# Nanobody mutations against a viral methyltransferase

The target is a methyltransferase from a viral metagenome, possibly just one domain of it.

Target sequence: MKMEGQYTFNNWYIPQRMMDGINRYLDYGVIPGGFLQAVICNDLMEAACRADIENRNNLPAFVAFFYHHTPSGCWGSQEKMLAWHERGGLTCN

Starting nanobody, numbered sequentially like the target: QVQLQESGGGLVQPGGSLRLSCAASGTTDSEGRRGWYRQAPGKERELVASIISNTLKAYAESVEGRFTISRDNVKNTLYLQMNSLKPEDTAMYYCRDFVSRSWGQGTQVTVSS

Predicted structure:
């Protein structure tokens, strides 16, 4: 998929370099790196600790993205993340 | 439950244009991720375009530059503007609401001389 534009929420944004991992997770269920896993699993402490400076400064955009723009079955806990992975995301099932 | 109704399909010559519409009703978040899939006979259903937010869209490489996804949040309607249509764009086109995982019934697009 070719991306056009950038996700923004108030003054926060998702860095474009993070979108490939997010899209692979959503579309195919590919488990992303530790920061995105922490966000998906609703683990605030781990997300804040694993984030680099840019992602940490934009953490509200990541939260808003999953909350408002993705199925509730793909985020909220490790169990949900693993179930999303097992089903193969949106495109394969 | 979200209900989706596609319209705007039809028969068009190569190089032509069509605009698909998808009206959503029921309990919906009009700003949630929505998209268009297509399925040609004997093929898997594939994602063509999605609008993730008002500032972020995604396109299949085969349609990038030719198709434009948009929406009207007031009418709760998703659009797909299809320009420079090719025979390989022939398929049933489906609207999806990603949050509710709902599908429409589809609208047929046929590109033939």
């Amino acid at each position: 998929m070719k991306m056009e534009g950038q996700y923004t929420f108030n003054n926060w944004y998702i860095p474009q370099r993070m979108m490939d991992g997010i899209n692979r997770y959503l579309d195919y269920g590919v488990i992303p790196g530790g920061f995105l896993q922490a966000v998906i699993c609703n683990d605030l402490m781990e997300a804040a600790c694993r984030a680099d400076i840019e992602n940490r400064n934009n953490l509200p955009a990541f939260v808003a993205f999953f909350y408002h723009h993705t199925p509730s079955g793909c985020w909220g806990s490790q169990e949900k993340m693993l179930a999303w992975h097992e089903r193969g995301g949106l495109t394969c099932n | 439950q979200v209900q989706l109704q596609e319209s705007g399909g039809g028969l068009v010559q190569p190089g032509g244009s069509l605009r698909l519409s998808c009206a959503a009703s029921g309990t919906t978040d009009s700003e949630g991720r929505r998209g268009w899939y297509r399925q040609a006979p004997g093929k898997e259903r594939e994602l063509v375009a999605s609008i993730i937010s008002n500032t972020l869209k995604a396109y299949a490489e085969s349609v990038e530059g030719r198709f434009t996804i948009s929406r009207d949040n007031v009418k709760n309607t998703l659009y797909l503007q299809m320009n420079s249509l090719k025979p390989e764009d022939t398929a049933m086109y489906y609207c999806r609401d990603f949050v509710s995982r709902s599908w429409g019934q589809g609208t047929q697009v046929t590109v033939s001389s």

Every structure and every effect on binding described here comes from computation, not experiment.

## Step 1

Q: How does K57R/Y59E compare with the starting design?

A: It probably underperforms, yielding no reliable pose. In the starting design, CDR2 residues Lys57 and Tyr59 form backbone hydrogen bonds with the target's strand at Glu4 and Lys2. Tyr59 also rests against that Glu4, which a glutamate might repel.

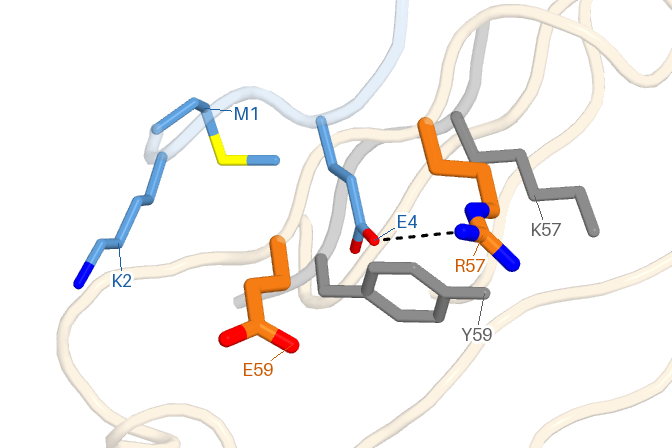
K57R/Y59E near target Met1, Lys2 and Glu4, with old side chains gray, new ones orange and target residues blue. Only one of the repeated predictions is pictured each time, with dashes for its possible hydrogen bonds; only those that persist from model to model count as bonds in the text.

## Step 2

Q: Would you expect R33N/L56N to help the binder engage the target?

A: No, it should hinder engagement, and the pose becomes uncertain. Asparagine cannot reproduce the salt bridge from CDR1's Arg33 to target Asp27. It is also more polar than Leu56, which nestles among target Met3, Gly5, Gln6, Tyr7 and Met19.

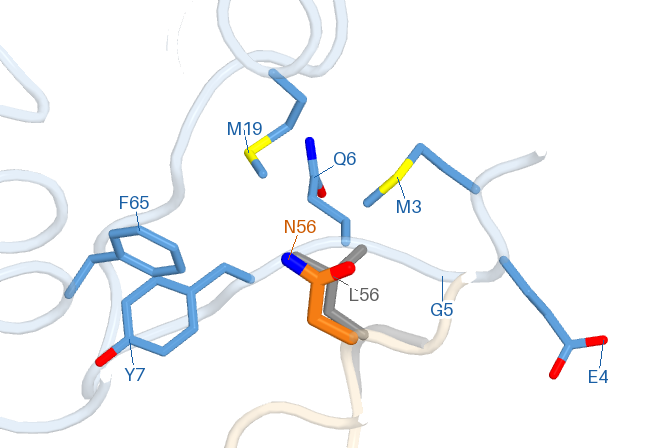
L56N, overlaid on the earlier pose, near target Met3, Tyr7 and Met19.

## Step 3

Q: If the working design acquires R33Y/K57H/Y59N/R101G, which way does binding move?

A: Downward, most likely, with no dependable pose. Removing CDR3's Arg101 ends a like-charge encounter with target Arg87, but losing Arg33's salt bridge and altering two strand-pairing residues may outweigh that relief.

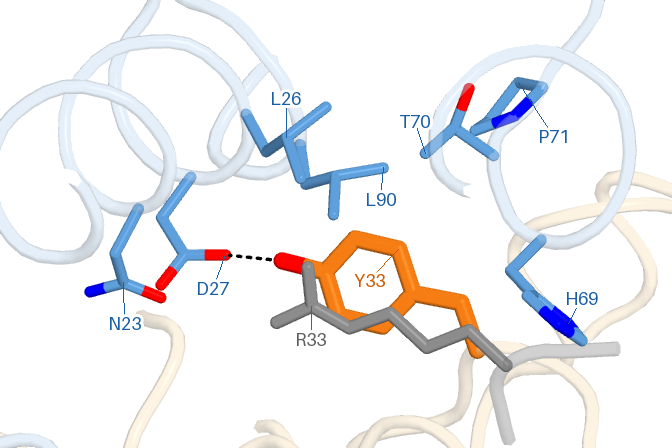
R33Y near target Asn23, Asp27 and His69.

## Step 4

Q: Is the S53T/L56P variant going to bind worse?

A: Yes, it is predicted to, and its placement is unclear. Ser53 in CDR2 touches target Tyr7, where threonine adds bulk. Proline replaces Leu56's well-packed side chain and may distort the loop.

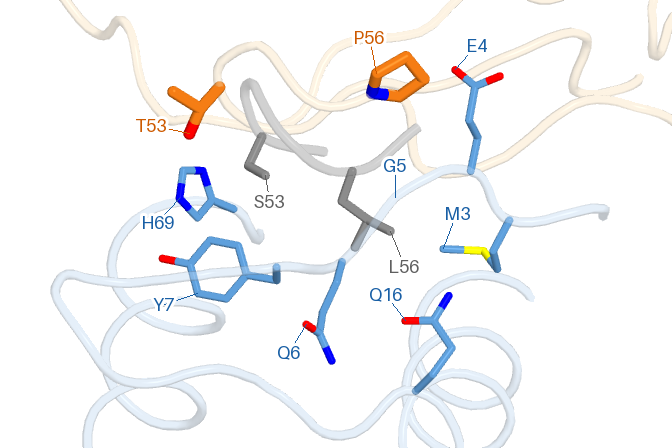
L56P/S53T, overlaid on the earlier pose, near target Met3, Gln6 and Tyr7.

## Step 5

Q: Does I52L/F98W weaken binding?

A: No, predicted binding is about the same, and the starting design stays. Leu52 in CDR2 keeps isoleucine's contact with target Phe65 and adds Tyr7 and His69. Trp98 in CDR3 meets target Leu90, as phenylalanine did. The binder's Thr55 loses its hydrogen bonds to target Gln6, perhaps cancelling any gain.

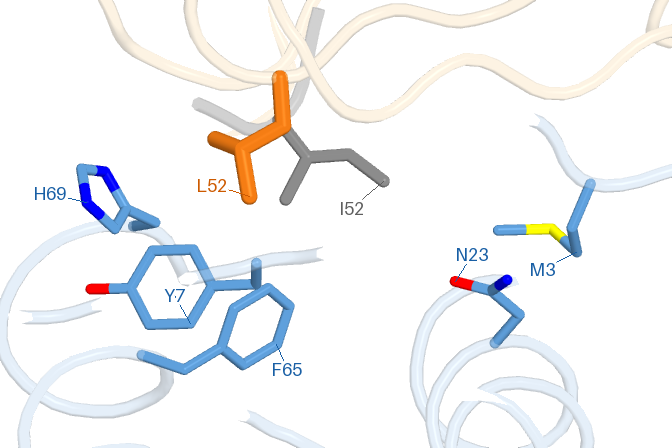
I52L near target Tyr7, Phe65 and His69.

## Step 6

Q: How does A58M/R101Q compare with the working design?

A: It probably outperforms it by a wide margin, and becomes the working design. Gln101 hydrogen-bonds to target Arg87 and lies against Pro71 and Leu90. Met58 in CDR2 touches target Met3, whereas alanine also touched Met1. Replacing repulsion with a hydrogen bond is a plausible explanation, though neither mutation is tested alone.

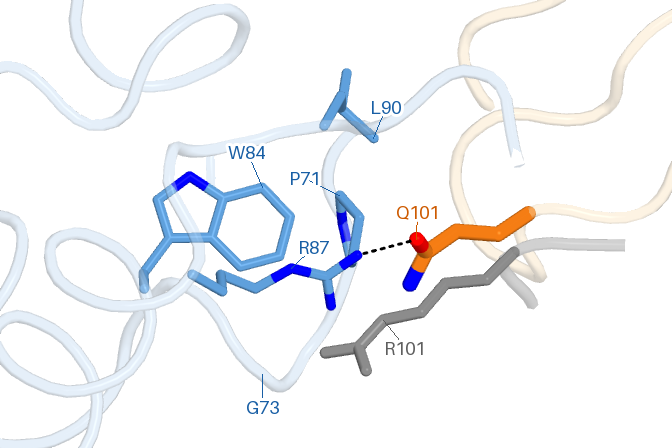
R101Q near target Pro71, Arg87 and Leu90.

## Step 7

Q: Would you expect E31D/Q101E to help engagement?

A: Yes, it should help, and both mutations carry forward. Glu101 turns the hydrogen bond with target Arg87 into a salt bridge, keeping contact with Pro71 but not Leu90. Asp31 in CDR1 retains the backbone hydrogen bond to target His69 and now also presses against it. Either change could contribute.

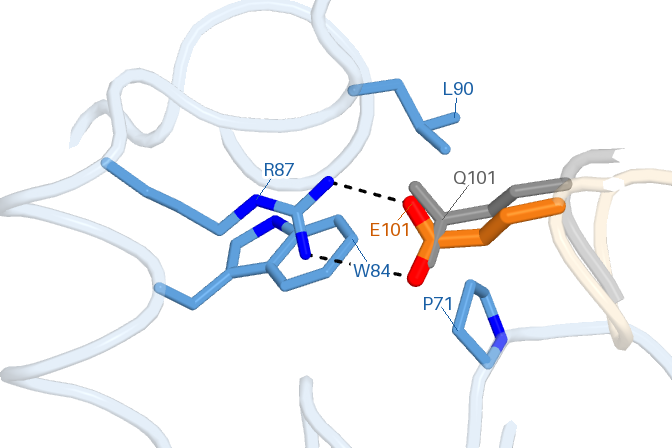
Q101E near target Pro71, Arg87 and Leu90.

## Step 8

Q: If the working design acquires M58W/E101Y, which way does binding move?

A: Sharply downward, most likely, with no credible pose. Tyrosine lacks the charge for Glu101's salt bridge to target Arg87, and rigid tryptophan may fit poorly where flexible Met58 meets target Met3.

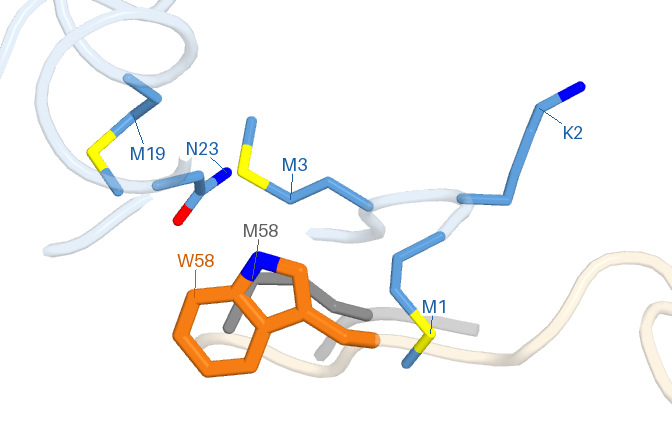
M58W near target Met1, Met3 and Asn23.

## Step 9

Q: Is the I52V/T55N/L56F/F98L variant going to bind worse?

A: No, it is predicted to bind better, and all four mutations are kept. Phe56 adds target Met3 to leucine's current contacts with Gln6, Tyr7 and Met19, suggesting that the ring fills this patch more fully. Val52 and Leu98 keep their predecessors' partners, while Asn55 retains one of two hydrogen bonds to target Gln6. Nearby, Lys57 gains packing with target Glu4, and Met58 with target Asn23.

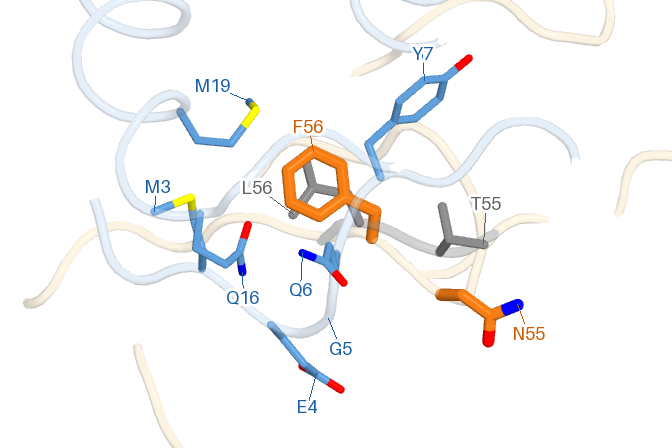
L56F/T55N near target Met3, Gln6, Tyr7 and Met19.

## Step 10

Q: Does F56L/L98W weaken binding?

A: Yes, greatly, according to the prediction. Leu56 touches the same target residues as phenylalanine, and Trp98 adds target Leu26 and Asp27 to Leu90. The contacts do not explain the drop.

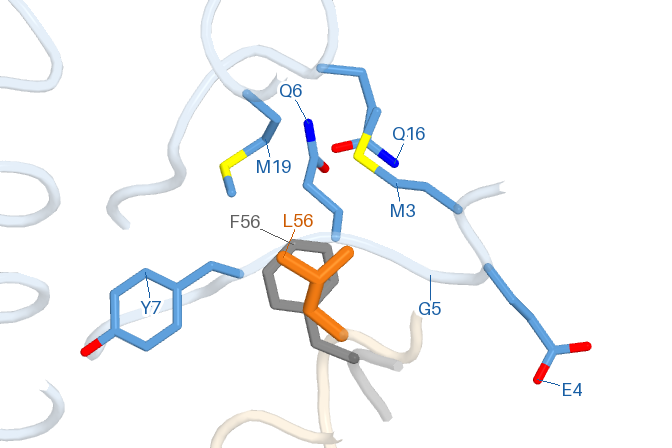
F56L near target Met3, Tyr7 and Met19.

## Step 11

Q: How does V52T/N55T compare with the working design?

A: It probably outperforms it, and takes its place. Thr52, similar in shape to valine, still meets target Tyr7, Phe65 and His69, and its hydroxyl may suit their partly polar surroundings. Thr55 gives up the backbone bond to target Gln6 and only grazes that loop. CDR3's Arg96 gains a hydrogen bond to the backbone of target Asn93.

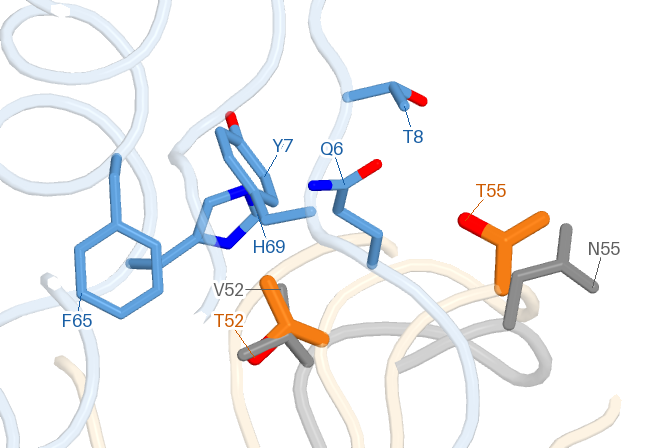
V52T/N55T near target Gln6, Tyr7, Phe65 and His69.

## Step 12

Q: Would you expect T52I/T55S/F56L/V99T to help engagement?

A: No, it should hinder engagement severely. Ile52 keeps the same partners and Ser55 remains peripheral, but Leu56 loses target Met3, Gly5 and Tyr7. In CDR3, Thr99 only brushes target His69, which valine packed against. Arg96 also loses target Asn93, and Glu101 target Pro71. Looser packing across both loops may be responsible.

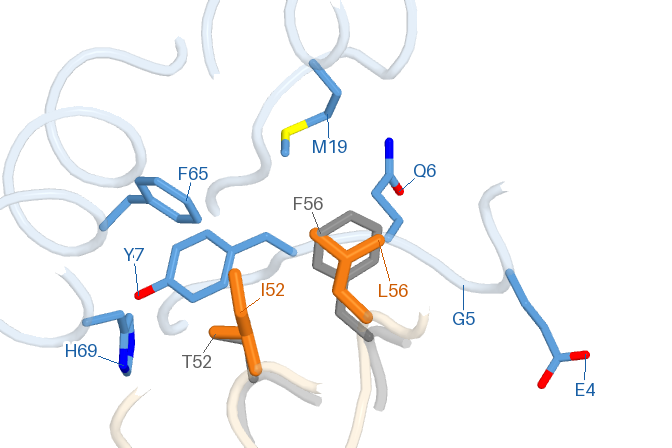
F56L/T52I near target Tyr7, Met19, Phe65 and His69.

## Step 13

Q: If the working design acquires R33F/K57P, which way does binding move?

A: Steeply downward, most likely, and no pose can be trusted. Arg33, which now leans on target His69, gives way to an uncharged ring. Proline has no backbone NH, so it may disrupt Lys57's pairing with target Glu4.

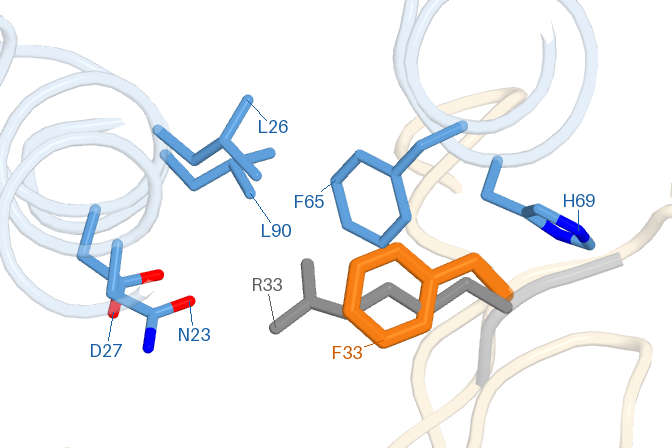
R33F, overlaid on the earlier pose, near target Asp27, Phe65 and His69.

## Step 14

Q: Is the Y59F/L98D variant going to bind worse?

A: Yes, far worse in the prediction. Phe59 keeps the backbone bond to target Lys2 but loses contact with Glu4. Asp98 sets a charge against nonpolar target Leu90, which leucine barely reached, and Arg96 loses its bonds to target Leu90 and Asn93. These changes apparently outweigh new hydrogen bonds from the binder's Arg33 and Tyr37.

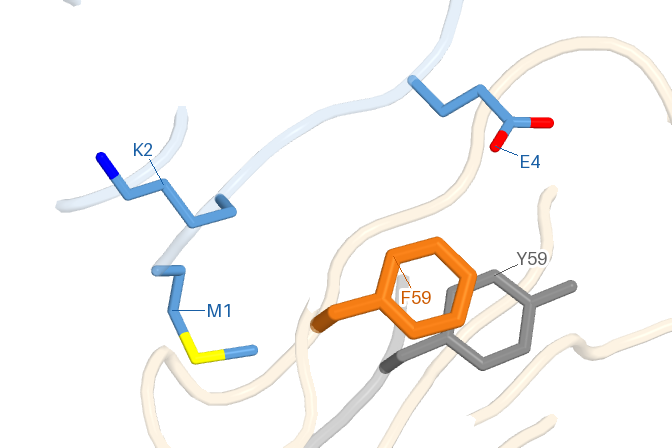
Y59F near target Met1, Lys2 and Glu4.

## Step 15

Q: Does R33P/T52N/F56M/Y59L weaken binding?

A: Yes, the predicted loss is large, and no convincing pose emerges. Two rings disappear from beside the target's N-terminal segment, while both residues 33 and 52 change against target His69. The cause cannot be narrowed to one mutation.

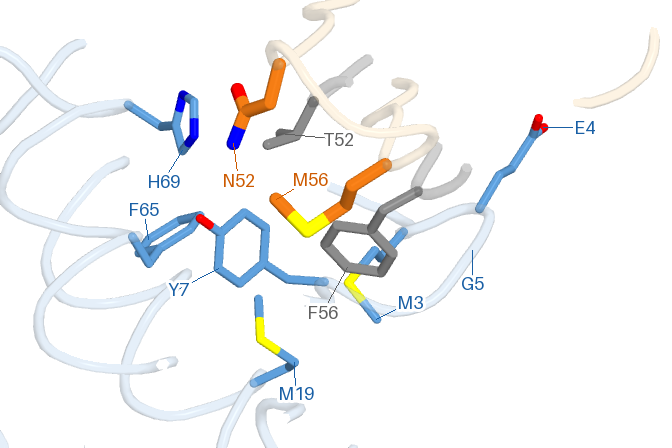
F56M/T52N near target Met3, Tyr7, Phe65 and His69.

## Step 16

Q: How does K57R/E101D compare with the working design?

A: It probably underperforms badly. Arg57 preserves lysine's contacts with target Glu4. Asp101 keeps the salt bridge to target Arg87 but loses glutamate's packing with Pro71, Trp84 and Leu90, and Arg96 loses target Asn93. This suggests that length matters at 101 as well as charge.

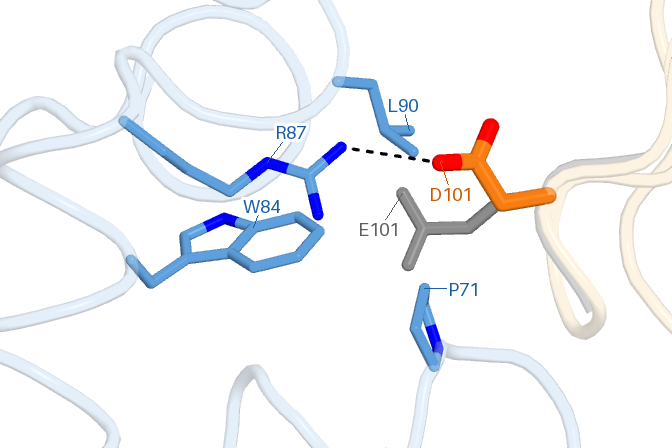
E101D near target Pro71, Trp84, Arg87 and Leu90.

## Step 17

Q: Would you expect F56L/K57P to help engagement?

A: No, it should hinder engagement greatly, leaving the pose unresolved. The ring beside target Met3 and Tyr7 is gone, and proline again threatens the backbone pairing with target Glu4.

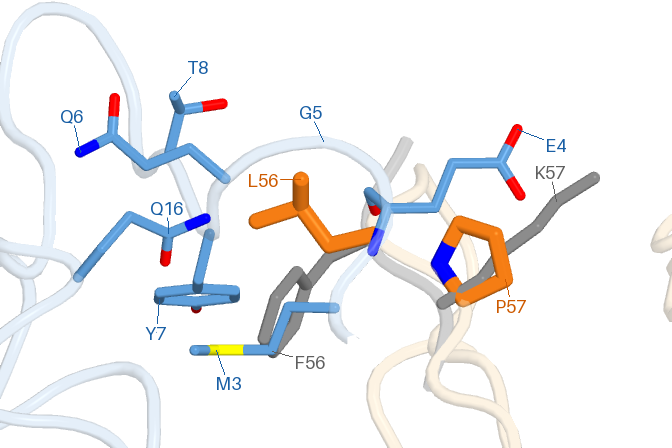
F56L/K57P, overlaid on the earlier pose, near target Met3, Glu4 and Tyr7.

## Step 18

Q: If the working design acquires R33T/T52A/T55I/F56A, which way does binding move?

A: Far downward, most likely, without a reliable pose. Ile55 changes a marginal contact, while the other three side chains shrink, plausibly stripping packing from target His69, Phe65 and Tyr7 at once.

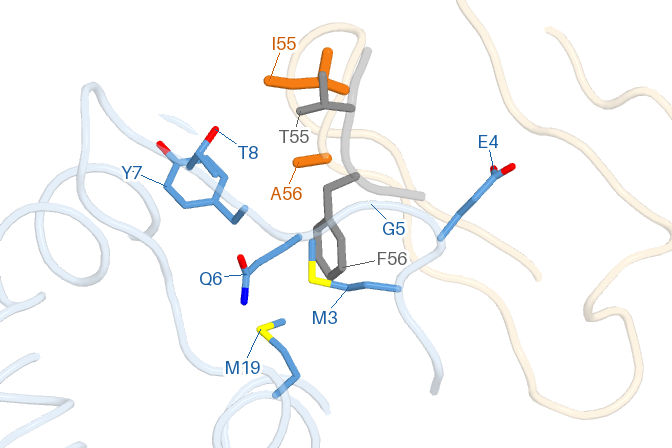
F56A/T55I near target Met3, Gln6, Tyr7 and Met19.

## Step 19

Q: Is the F56S/M58R variant going to bind worse?

A: No, it should bind about equally, and the working design stays. Ser56 keeps only target Tyr7, and Arg96 loses target Asn93. However, Arg58 preserves methionine's contacts with target Met1, Met3 and Asn23 and adds a salt bridge to Asp27, which may compensate for the missing ring.

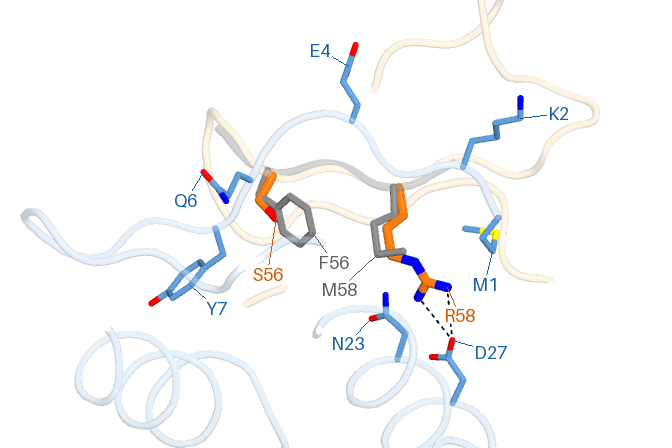
F56S/M58R near target Met1, Tyr7, Asn23 and Asp27.

## The final design

The best design comes from step 11. It carries E31D/I52T/L56F/A58M/F98L/R101E, has a confidently modelled interface, and is predicted to bind far better than the start.

Final sequence: QVQLQESGGGLVQPGGSLRLSCAASGTTDSDGRRGWYRQAPGKERELVASITSNTFKMYAESVEGRFTISRDNVKNTLYLQMNSLKPEDTAMYYCRDLVSESWGQGTQVTVSS

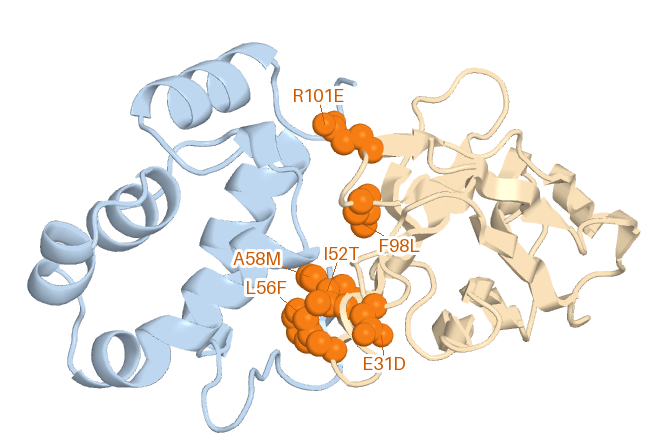
The final complex, with the target pale blue, the binder pale orange and side chains that differ from the start as orange spheres.

## What this target wants

Because mutations always come in groups, these preferences are inferences.

Along the target's N-terminal strand, the predictions favor backbone pairing from binder residues 57 and 59, with lysine and tyrosine resting against target Glu4. They favor phenylalanine at 56 against target Met3, Tyr7 and Met19, and a long, flexible side chain at 58. Serine at 56 holds level when Arg58 reaches target Asp27.

Around target His69, they favor compact threonine at binder position 52, alongside Arg33 and Val99. Beside target Arg87, they favor glutamate at 101, which offers both opposite charge and enough length to pack. Binder Arg96 adds hydrogen bonds to the target's C-terminal backbone.

They disfavor proline at 56 or 57, tryptophan at 58, aspartate at 98, and a positive or shorter side chain at 101. Every variant replacing Arg33 or Tyr59 is also predicted to bind worse, so both are best kept.